# A minibinder against an AA1-like domain, side chain by side chain

An arginine sat on a loop of the target, an AA1-like domain-containing protein from Aspergillaceae. The starting minibinder, 64 residues long, met it with a salt bridge, a backbone hydrogen bond and the ring of a tyrosine.

Target sequence: MKTTALSLLLAASSALAAPTTTTTSYLQLTDMWATTSVRDSTSYMHFVLTDPNYPSDTPTDCNLIWPYGLNPDANARCNNGEYYIRFPNGGADIGYFTLSLERVSGAIPEKGQVLLSDNANGAAPGTKWICGELNNTGLTERCYYDGVLQMEV

Starting binder sequence: MKKVVAVAIRPAFDRDGNTIRMLLLRISKPGDTDYPIAAEVMPDGSYSLWNKGNSLRASEVEQQ

Modelled complex:
Amino acid sequence: MKTTALSLLLAASSALAAPTTTTTSYLQLTDMWATTSVRDSTSYMHFVLTDPNYPSDTPTDCNLIWPYGLNPDANARCNNGEYYIRFPNGGADIGYFTLSLERVSGAIPEKGQVLLSDNANGAAPGTKWICGELNNTGLTERCYYDGVLQMEV
Amino acid sequence: MKKVVAVAIRPAFDRDGNTIRMLLLRISKPGDTDYPIAAEVMPDGSYSLWNKGNSLRASEVEQQ
Repeated sequence: MKTTALSLLLAASSALAAPTTTTTSYLQLTDMWATTSVRDSTSYMHFVLTDPNYPSDTPTDCNLIWPYGLNPDANARCNNGEYYIRFPNGGADIGYFTLSLERVSGAIPEKGQVLLSDNANGAAPGTKWICGELNNTGLTERCYYDGVLQMEV
Repeated sequence: MKKVVAVAIRPAFDRDGNTIRMLLLRISKPGDTDYPIAAEVMPDGSYSLWNKGNSLRASEVEQQ
């Protein structure tokens, strides 16, 4: 009888031959920094986003500018138009905020967020958001990320 | 089909603490929601999107 031993072997072969992984993936943010000026009533953030799940995309610059004490436009995106940039808890304090990124289109849906907090408030190990003032320039606060920020999506 | 429209200019500071002027742009593409991006206004009148060689000429930007 033909049966079933061959079917089991085929099923086992399929499982072994084509490992399917449910992957956790990361957006990689580099050159990440933000500035706030109370004098000029302006906040600004920049980073470069690399997405390993879309390898045909080149890395994209992401630039947000918004009024000090308020939030960025809810429709803000990276320069390539493929990532929504959102601040779920507001953008009033660049020294302590949540950054959210969501892929606009494509076969692989992605959404993630990360808390950015100056280490002085007891942030978790590995948080590298470093803030300070630059003297005598009208710049109220400047923050930058030391290294590559990995955002799980 | 794609339109790049100038919305406003805002002062800002860059990473090094230099004053810069940022042009807010609205991007309109068929089949997609309009979205903002920003570019630095350069002294020569071009608009930089920050990557080297990644800039817009004034002729590529519509005025409101």

That arginine was the target's Arg77, and it lay beside the binder's third strand. The binder's first and second strands reached a patch of target strands carrying Thr35, Thr42, Tyr44 and Ile65, while its loops met the target's Asp31, Trp33 and Asp61.

All structures and binding changes here were computed from a model's view of each variant's interface, not measured. Each design made two replacements in the best design so far and was compared with it.

## The third strand and the binder's loops

The first design changed the binder's Tyr35 to Arg and Leu49 to Ile, and predicted binding was greatly reduced. Tyr35 had rested against the target's Arg77 and Gly81, and Leu49 had made a backbone hydrogen bond to the target's Asn79. The variant could not be placed reliably, so its contacts were unknown. A positive charge beside Arg77 was a plausible liability, though either replacement could have been responsible.

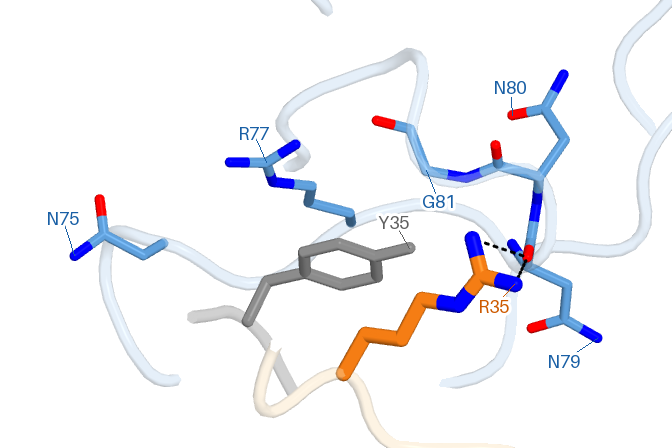
Binder Tyr35 to Arg near target Arg77 and Gly81, with the old side chain gray, the new one orange and target residues blue. Throughout, dashed lines are the polar contacts of just the one model drawn; the discussion ignores those that don't recur across predictions.

Changing Arg10 to Tyr and Ala38 to Asn brought a large predicted loss. Tyr10 lay against the target's Ile65, as the arginine had. Ala38 had only grazed the target, whereas Asn38 hydrogen-bonded to the backbone of the target's Asn63. Elsewhere, the binder's Ile20 left the target's Tyr44, and Pro36 left the target's Asp73. The larger side chain may have won its hydrogen bond by disturbing the surrounding fit.

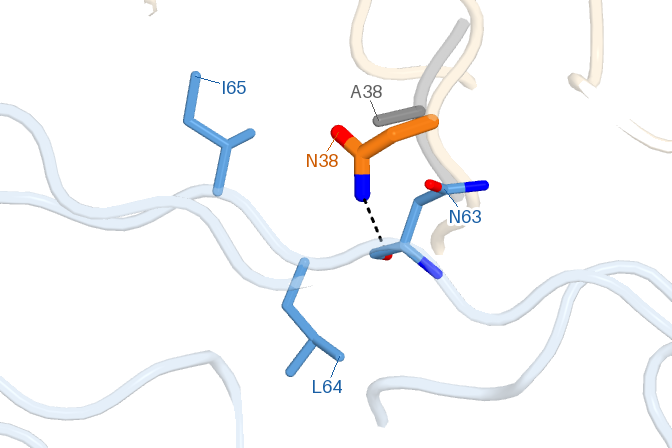
Binder Ala38 to Asn beside target Asn63, Leu64 and Ile65.

Ala38 to Thr with Asn51 to Arg also reduced predicted binding sharply. Thr38 touched the target's Asn63 and made a backbone hydrogen bond to its Asn79. Asn51 had hydrogen-bonded to the target's Asp61, but Arg51 hardly reached that residue. Opposite charges need suitable geometry to pair, and here no salt bridge formed.

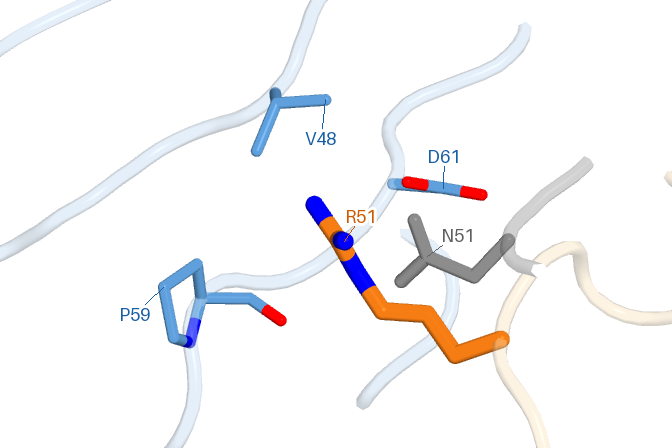
Binder Asn51 to Arg with target Val48, Pro59 and Asp61.

Next came Asp14 to Glu and Arg15 to Lys, with a large predicted loss. Asp14 had made little contact, but Arg15 had formed a salt bridge with the target's Asp31, leaned on its Trp33 and Tyr144, and made a backbone hydrogen bond to its Arg142. Both replacements preserved charge, yet no dependable arrangement of the complex emerged, leaving the cause unclear.

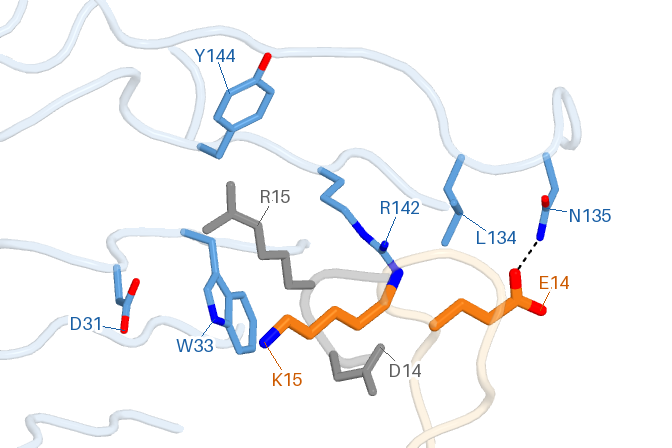
Binder Asp14 to Glu and Arg15 to Lys near target Asp31, Trp33, Arg142 and Tyr144.

Leu23 to Ala and Pro36 to Tyr improved predicted binding. Pro36 had rested on the target's Asp73, Asn75 and Ala76. Tyr36 stayed against Asp73 and Asn75 and added backbone-to-backbone hydrogen bonds with the target's Asn75 and Arg77. Proline has no backbone NH to donate, so replacing it probably helped the strand pair with this loop.

Ala23 only brushed the target's Ile65, but it may have contributed indirectly, as the binder's Ala38 now settled against the target's Leu64 and Ile65. Both replacements were carried forward in the new best design so far.

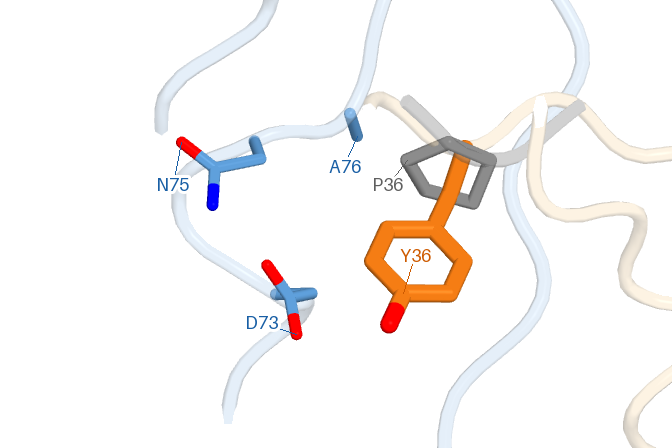
Binder Pro36 to Tyr against target Asp73, Asn75 and Ala76.

## The first strand and the contacts around the target's Arg77

With Arg10 to Ala and Ile37 to Val, predicted binding was essentially unchanged, and neither replacement was kept. Arg10 had lain across the target's Thr42 and Ile65, and alanine gave up most of that contact. Position 37 merely skimmed the target's Arg77 loop with either side chain. Neither original side chain appeared essential in this setting.

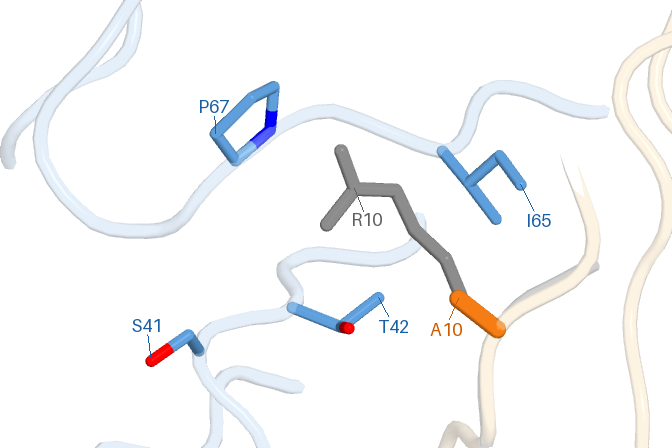
Binder Arg10 to Ala with target Ser41, Thr42, Ile65 and Pro67.

The design with Pro11 to Asn and Tyr35 to Glu showed a large predicted loss. Asn11 preserved the proline's contacts with the target's Asp40 and Thr42. Glu35 formed a salt bridge with the target's Arg77, but the binder's Asp32 lost its own bridge to that arginine, and the contact with the target's Gly81 disappeared. The acid seemed to trade one charge pair for another while giving up the ring's broad surface.

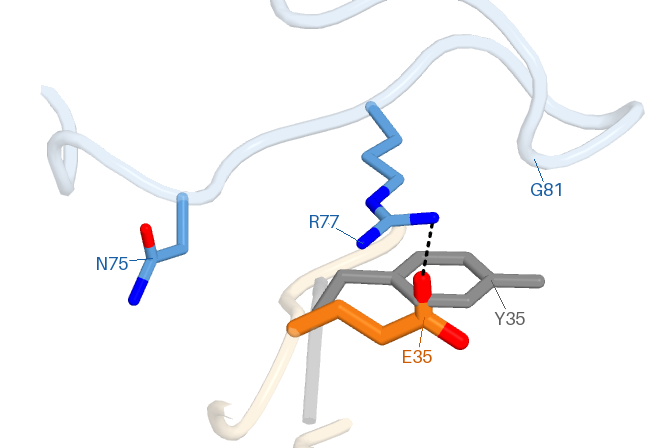
Binder Tyr35 to Glu beside target Asn75, Arg77 and Gly81.

Arg15 to Leu and Tyr35 to Val cut predicted binding steeply. Leu15 touched the target's Trp33 and Arg142 but lost the salt bridge to its Asp31 and the backbone hydrogen bond to Arg142. Val35 reached the target's Arg77 but not its Gly81, and the salt bridge from the binder's Asp32 vanished again. Both sites shed contacts, so the loss could not be assigned to either alone.

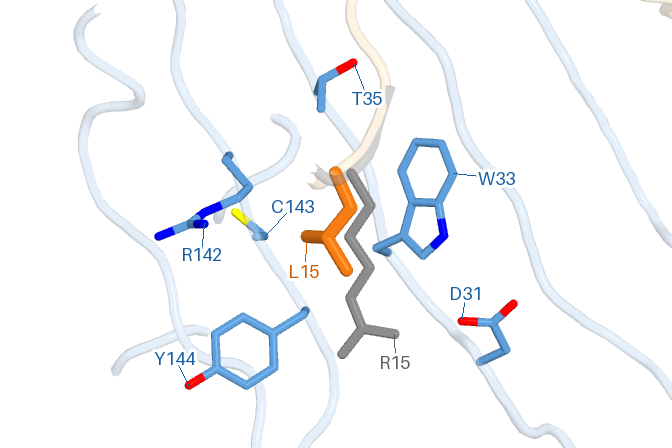
Binder Arg15 to Leu among target Asp31, Trp33 and Arg142.

Replacing Arg10 with His and Asp32 with Tyr reduced predicted binding. His10 made only glancing contact with the target's Thr42 and Ile65, and Tyr32 found no lasting partner in place of the salt bridge to the target's Arg77. Since alanine had been tolerated at position 10, the missing bridge was the likelier cause.

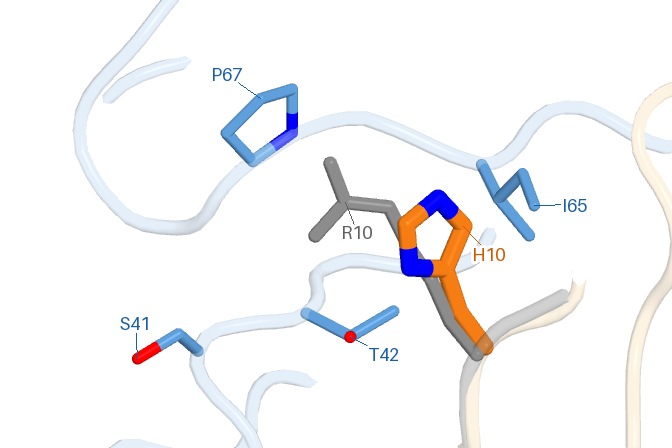
Binder Arg10 to His near target Thr42 and Ile65.

Phe13 to Asn and Ala38 to Lys produced a large predicted loss, and the model found no convincing placement for the binder. Phe13 had covered the target's Thr35, Ser37, Leu134 and Thr140, while Ala38 had fitted against its Asn63, Leu64 and Ile65. A long, charged lysine may not have fitted where a methyl group had, in line with the earlier designs that enlarged position 38. The polar Asn13 could also have contributed.

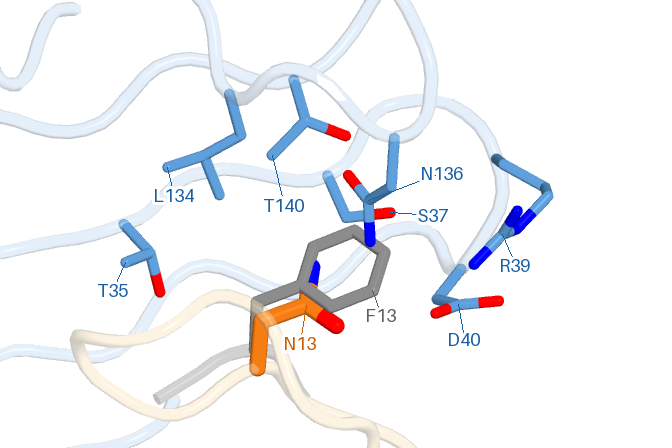
Binder Phe13 to Asn, overlaid on the earlier design's pose, with target Thr35, Ser37, Leu134 and Thr140.

Phe13 to Ile and Thr19 to Ile left predicted binding about the same and were not retained. Ile13 kept the backbone hydrogen bond to the target's Thr35 and still touched that residue and its Thr140, though no longer its Ser37 or Leu134. Position 19 stayed at the fringe of the target's Arg39. An aromatic ring at position 13 was apparently dispensable.

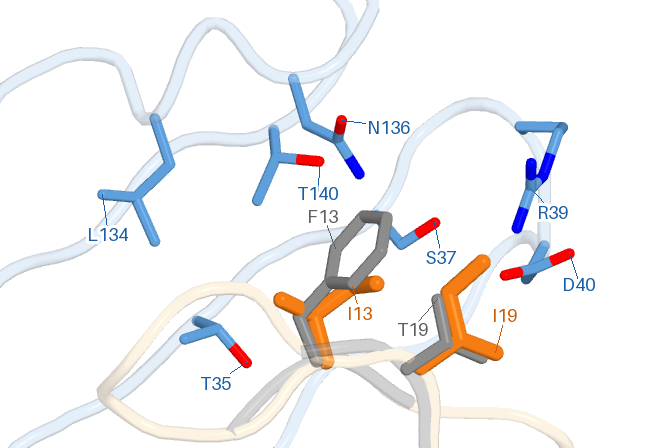
Binder Phe13 to Ile and Thr19 to Ile with target Thr35, Ser37, Arg39 and Thr140.

When Leu24 to Tyr was paired with Tyr35 to Glu, predicted binding fell heavily. Leu24 had touched the target's Ile65, and Tyr35 its Arg77 and Gly81. The new complex was too uncertain to read contacts from. The result echoed the earlier Glu35 design, although a bulky tyrosine beside Ile65 might have added to the loss.

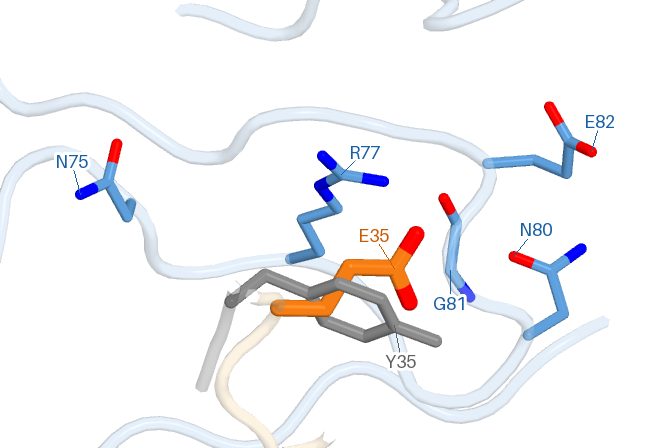
Binder Tyr35 to Glu, overlaid on the earlier design's pose, near target Asn75, Arg77 and Gly81.

Phe13 to Val and Arg15 to Asp made no appreciable difference to predicted binding, so the best design so far stood. Val13 behaved much like isoleucine, holding on to the target's Thr35 and Thr140. Asp15 put a negative charge near the target's Asp31, but it formed a salt bridge with the target's Arg142, kept the backbone hydrogen bond there and stayed against its Trp33. With both an acid and a base on offer, the reversed charge may have been offset by a change of partner.

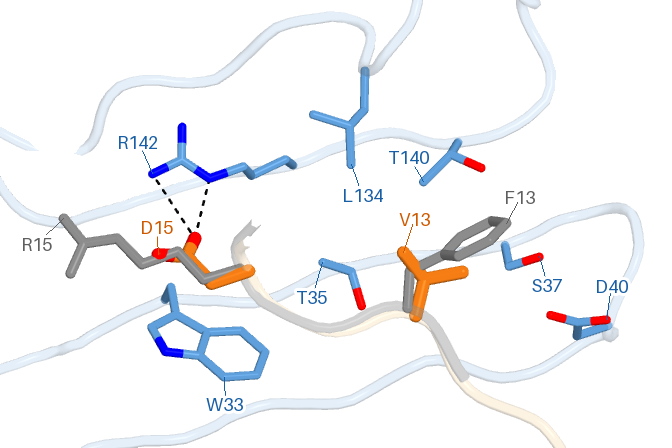
Binder Phe13 to Val and Arg15 to Asp with target Trp33, Thr35, Thr140 and Arg142.

## Around the target's Asp40 and Asp61

Phe13 to Pro and Trp50 to Asp gave a predicted gain. Pro13 retained the backbone hydrogen bond to the target's Thr35 and its packing against that residue and Ser37, while exchanging the target's Leu134 and Thr140 for its Thr36, Asp40 and Thr42. Nearby, the binder's Thr19 gained a hydrogen bond to Asp40. The compact ring may have let this part of the binder sit closer.

Trp50 had touched the target's Trp33, Tyr44, His46 and Asp61 and hydrogen-bonded to Tyr44. Asp50 touched only Asp61, a like charge, so its contacts did not explain the gain. Neither replacement was tested alone, and both were carried into the new best design so far.

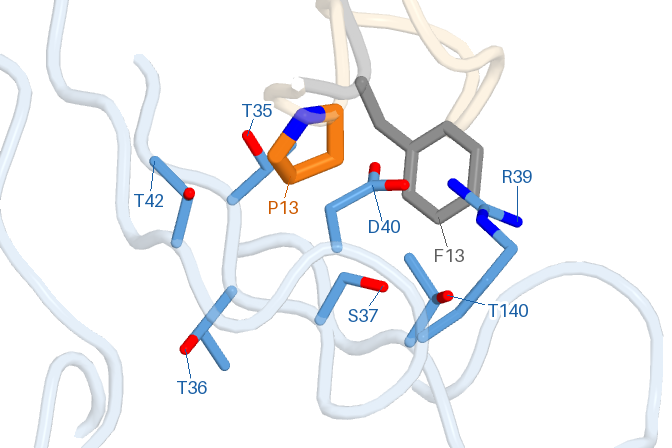
Binder Phe13 to Pro against target Thr35, Thr36, Ser37, Asp40 and Thr42.

Thr19 to Met with Tyr35 to Ile resulted in a predicted loss. Thr19 had hydrogen-bonded to the target's Arg39 and Asp40, whereas methionine, which lacks a hydroxyl, scarcely met Asp40. Ile35 touched the target's Arg77 but missed its Gly81, as valine and glutamate had. The binder's Arg10 also lost its hydrogen bonds to the target's Ser41 and Thr42, so either side of the interface could have accounted for the decline.

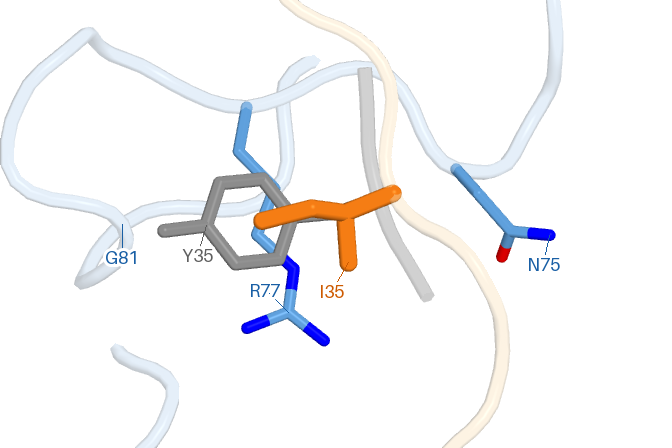
Binder Tyr35 to Ile beside target Asn75, Arg77 and Gly81.

After Thr33 to Val and Asp50 to Glu, predicted binding was reduced. Binder position 33 only brushed the target's Arg77 before and after. Glu50 reached a hydrogen bond with the target's His46 but remained close to its Asp61, and the binder's Lys52 lost its salt bridge to that aspartate. The longer acid may have disrupted a charge pair worth more than the new bond.

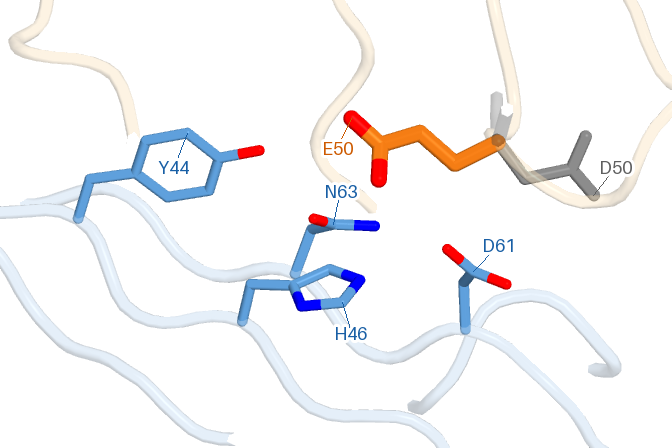
Binder Asp50 to Glu with target Tyr44, His46, Asp61 and Asn63.

## The whole interface

The best design overall combined Phe13 to Pro, Leu23 to Ala, Pro36 to Tyr and Trp50 to Asp, for a large predicted gain over the start.

Final binder sequence: MKKVVAVAIRPAPDRDGNTIRMALLRISKPGDTDYYIAAEVMPDGSYSLDNKGNSLRASEVEQQ

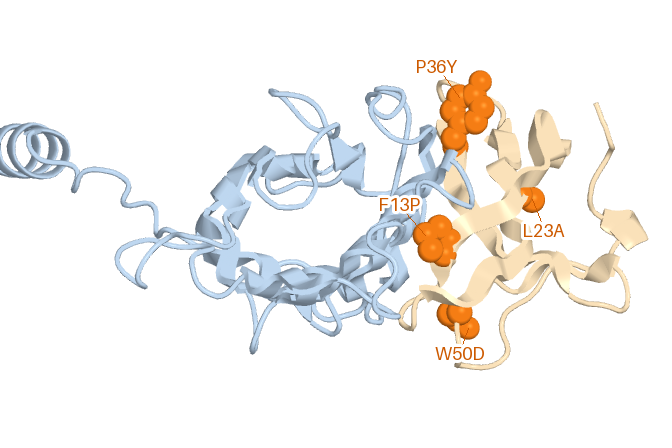
The whole final complex, with the target pale blue, the binder pale orange and side chains that differ from the start as orange spheres.

At the target's Arg77 loop, the predictions favored a binder with tyrosine at 35 to span Arg77 and Gly81, an acid at 32 for the salt bridge, and a residue at 36 whose backbone could pair with the loop. Over the target's Asn63 to Ile65, they favored a small alanine at binder position 38, with the hydrophobic Met22 covering the target's Tyr44 and Ile65.

Along the target's Thr35 to Thr42, the preferred binder made backbone hydrogen bonds from positions 11 and 13, with a nonpolar side chain at 13, proline in the best design, and a hydrogen-bonding threonine at 19. Binder position 15 accepted arginine or aspartate, each with a salt-bridge partner. Beside the target's Asp61, a large aromatic at binder position 50 was unnecessary, and the favored arrangement was a short Asp50 with Lys52 supplying the opposite charge.

Because replacements came in pairs, these preferences remained inferences. The most consistent warnings in the predictions were against replacing the binder's Tyr35, enlarging its Ala38, and adding a polar contact at the expense of an existing salt bridge.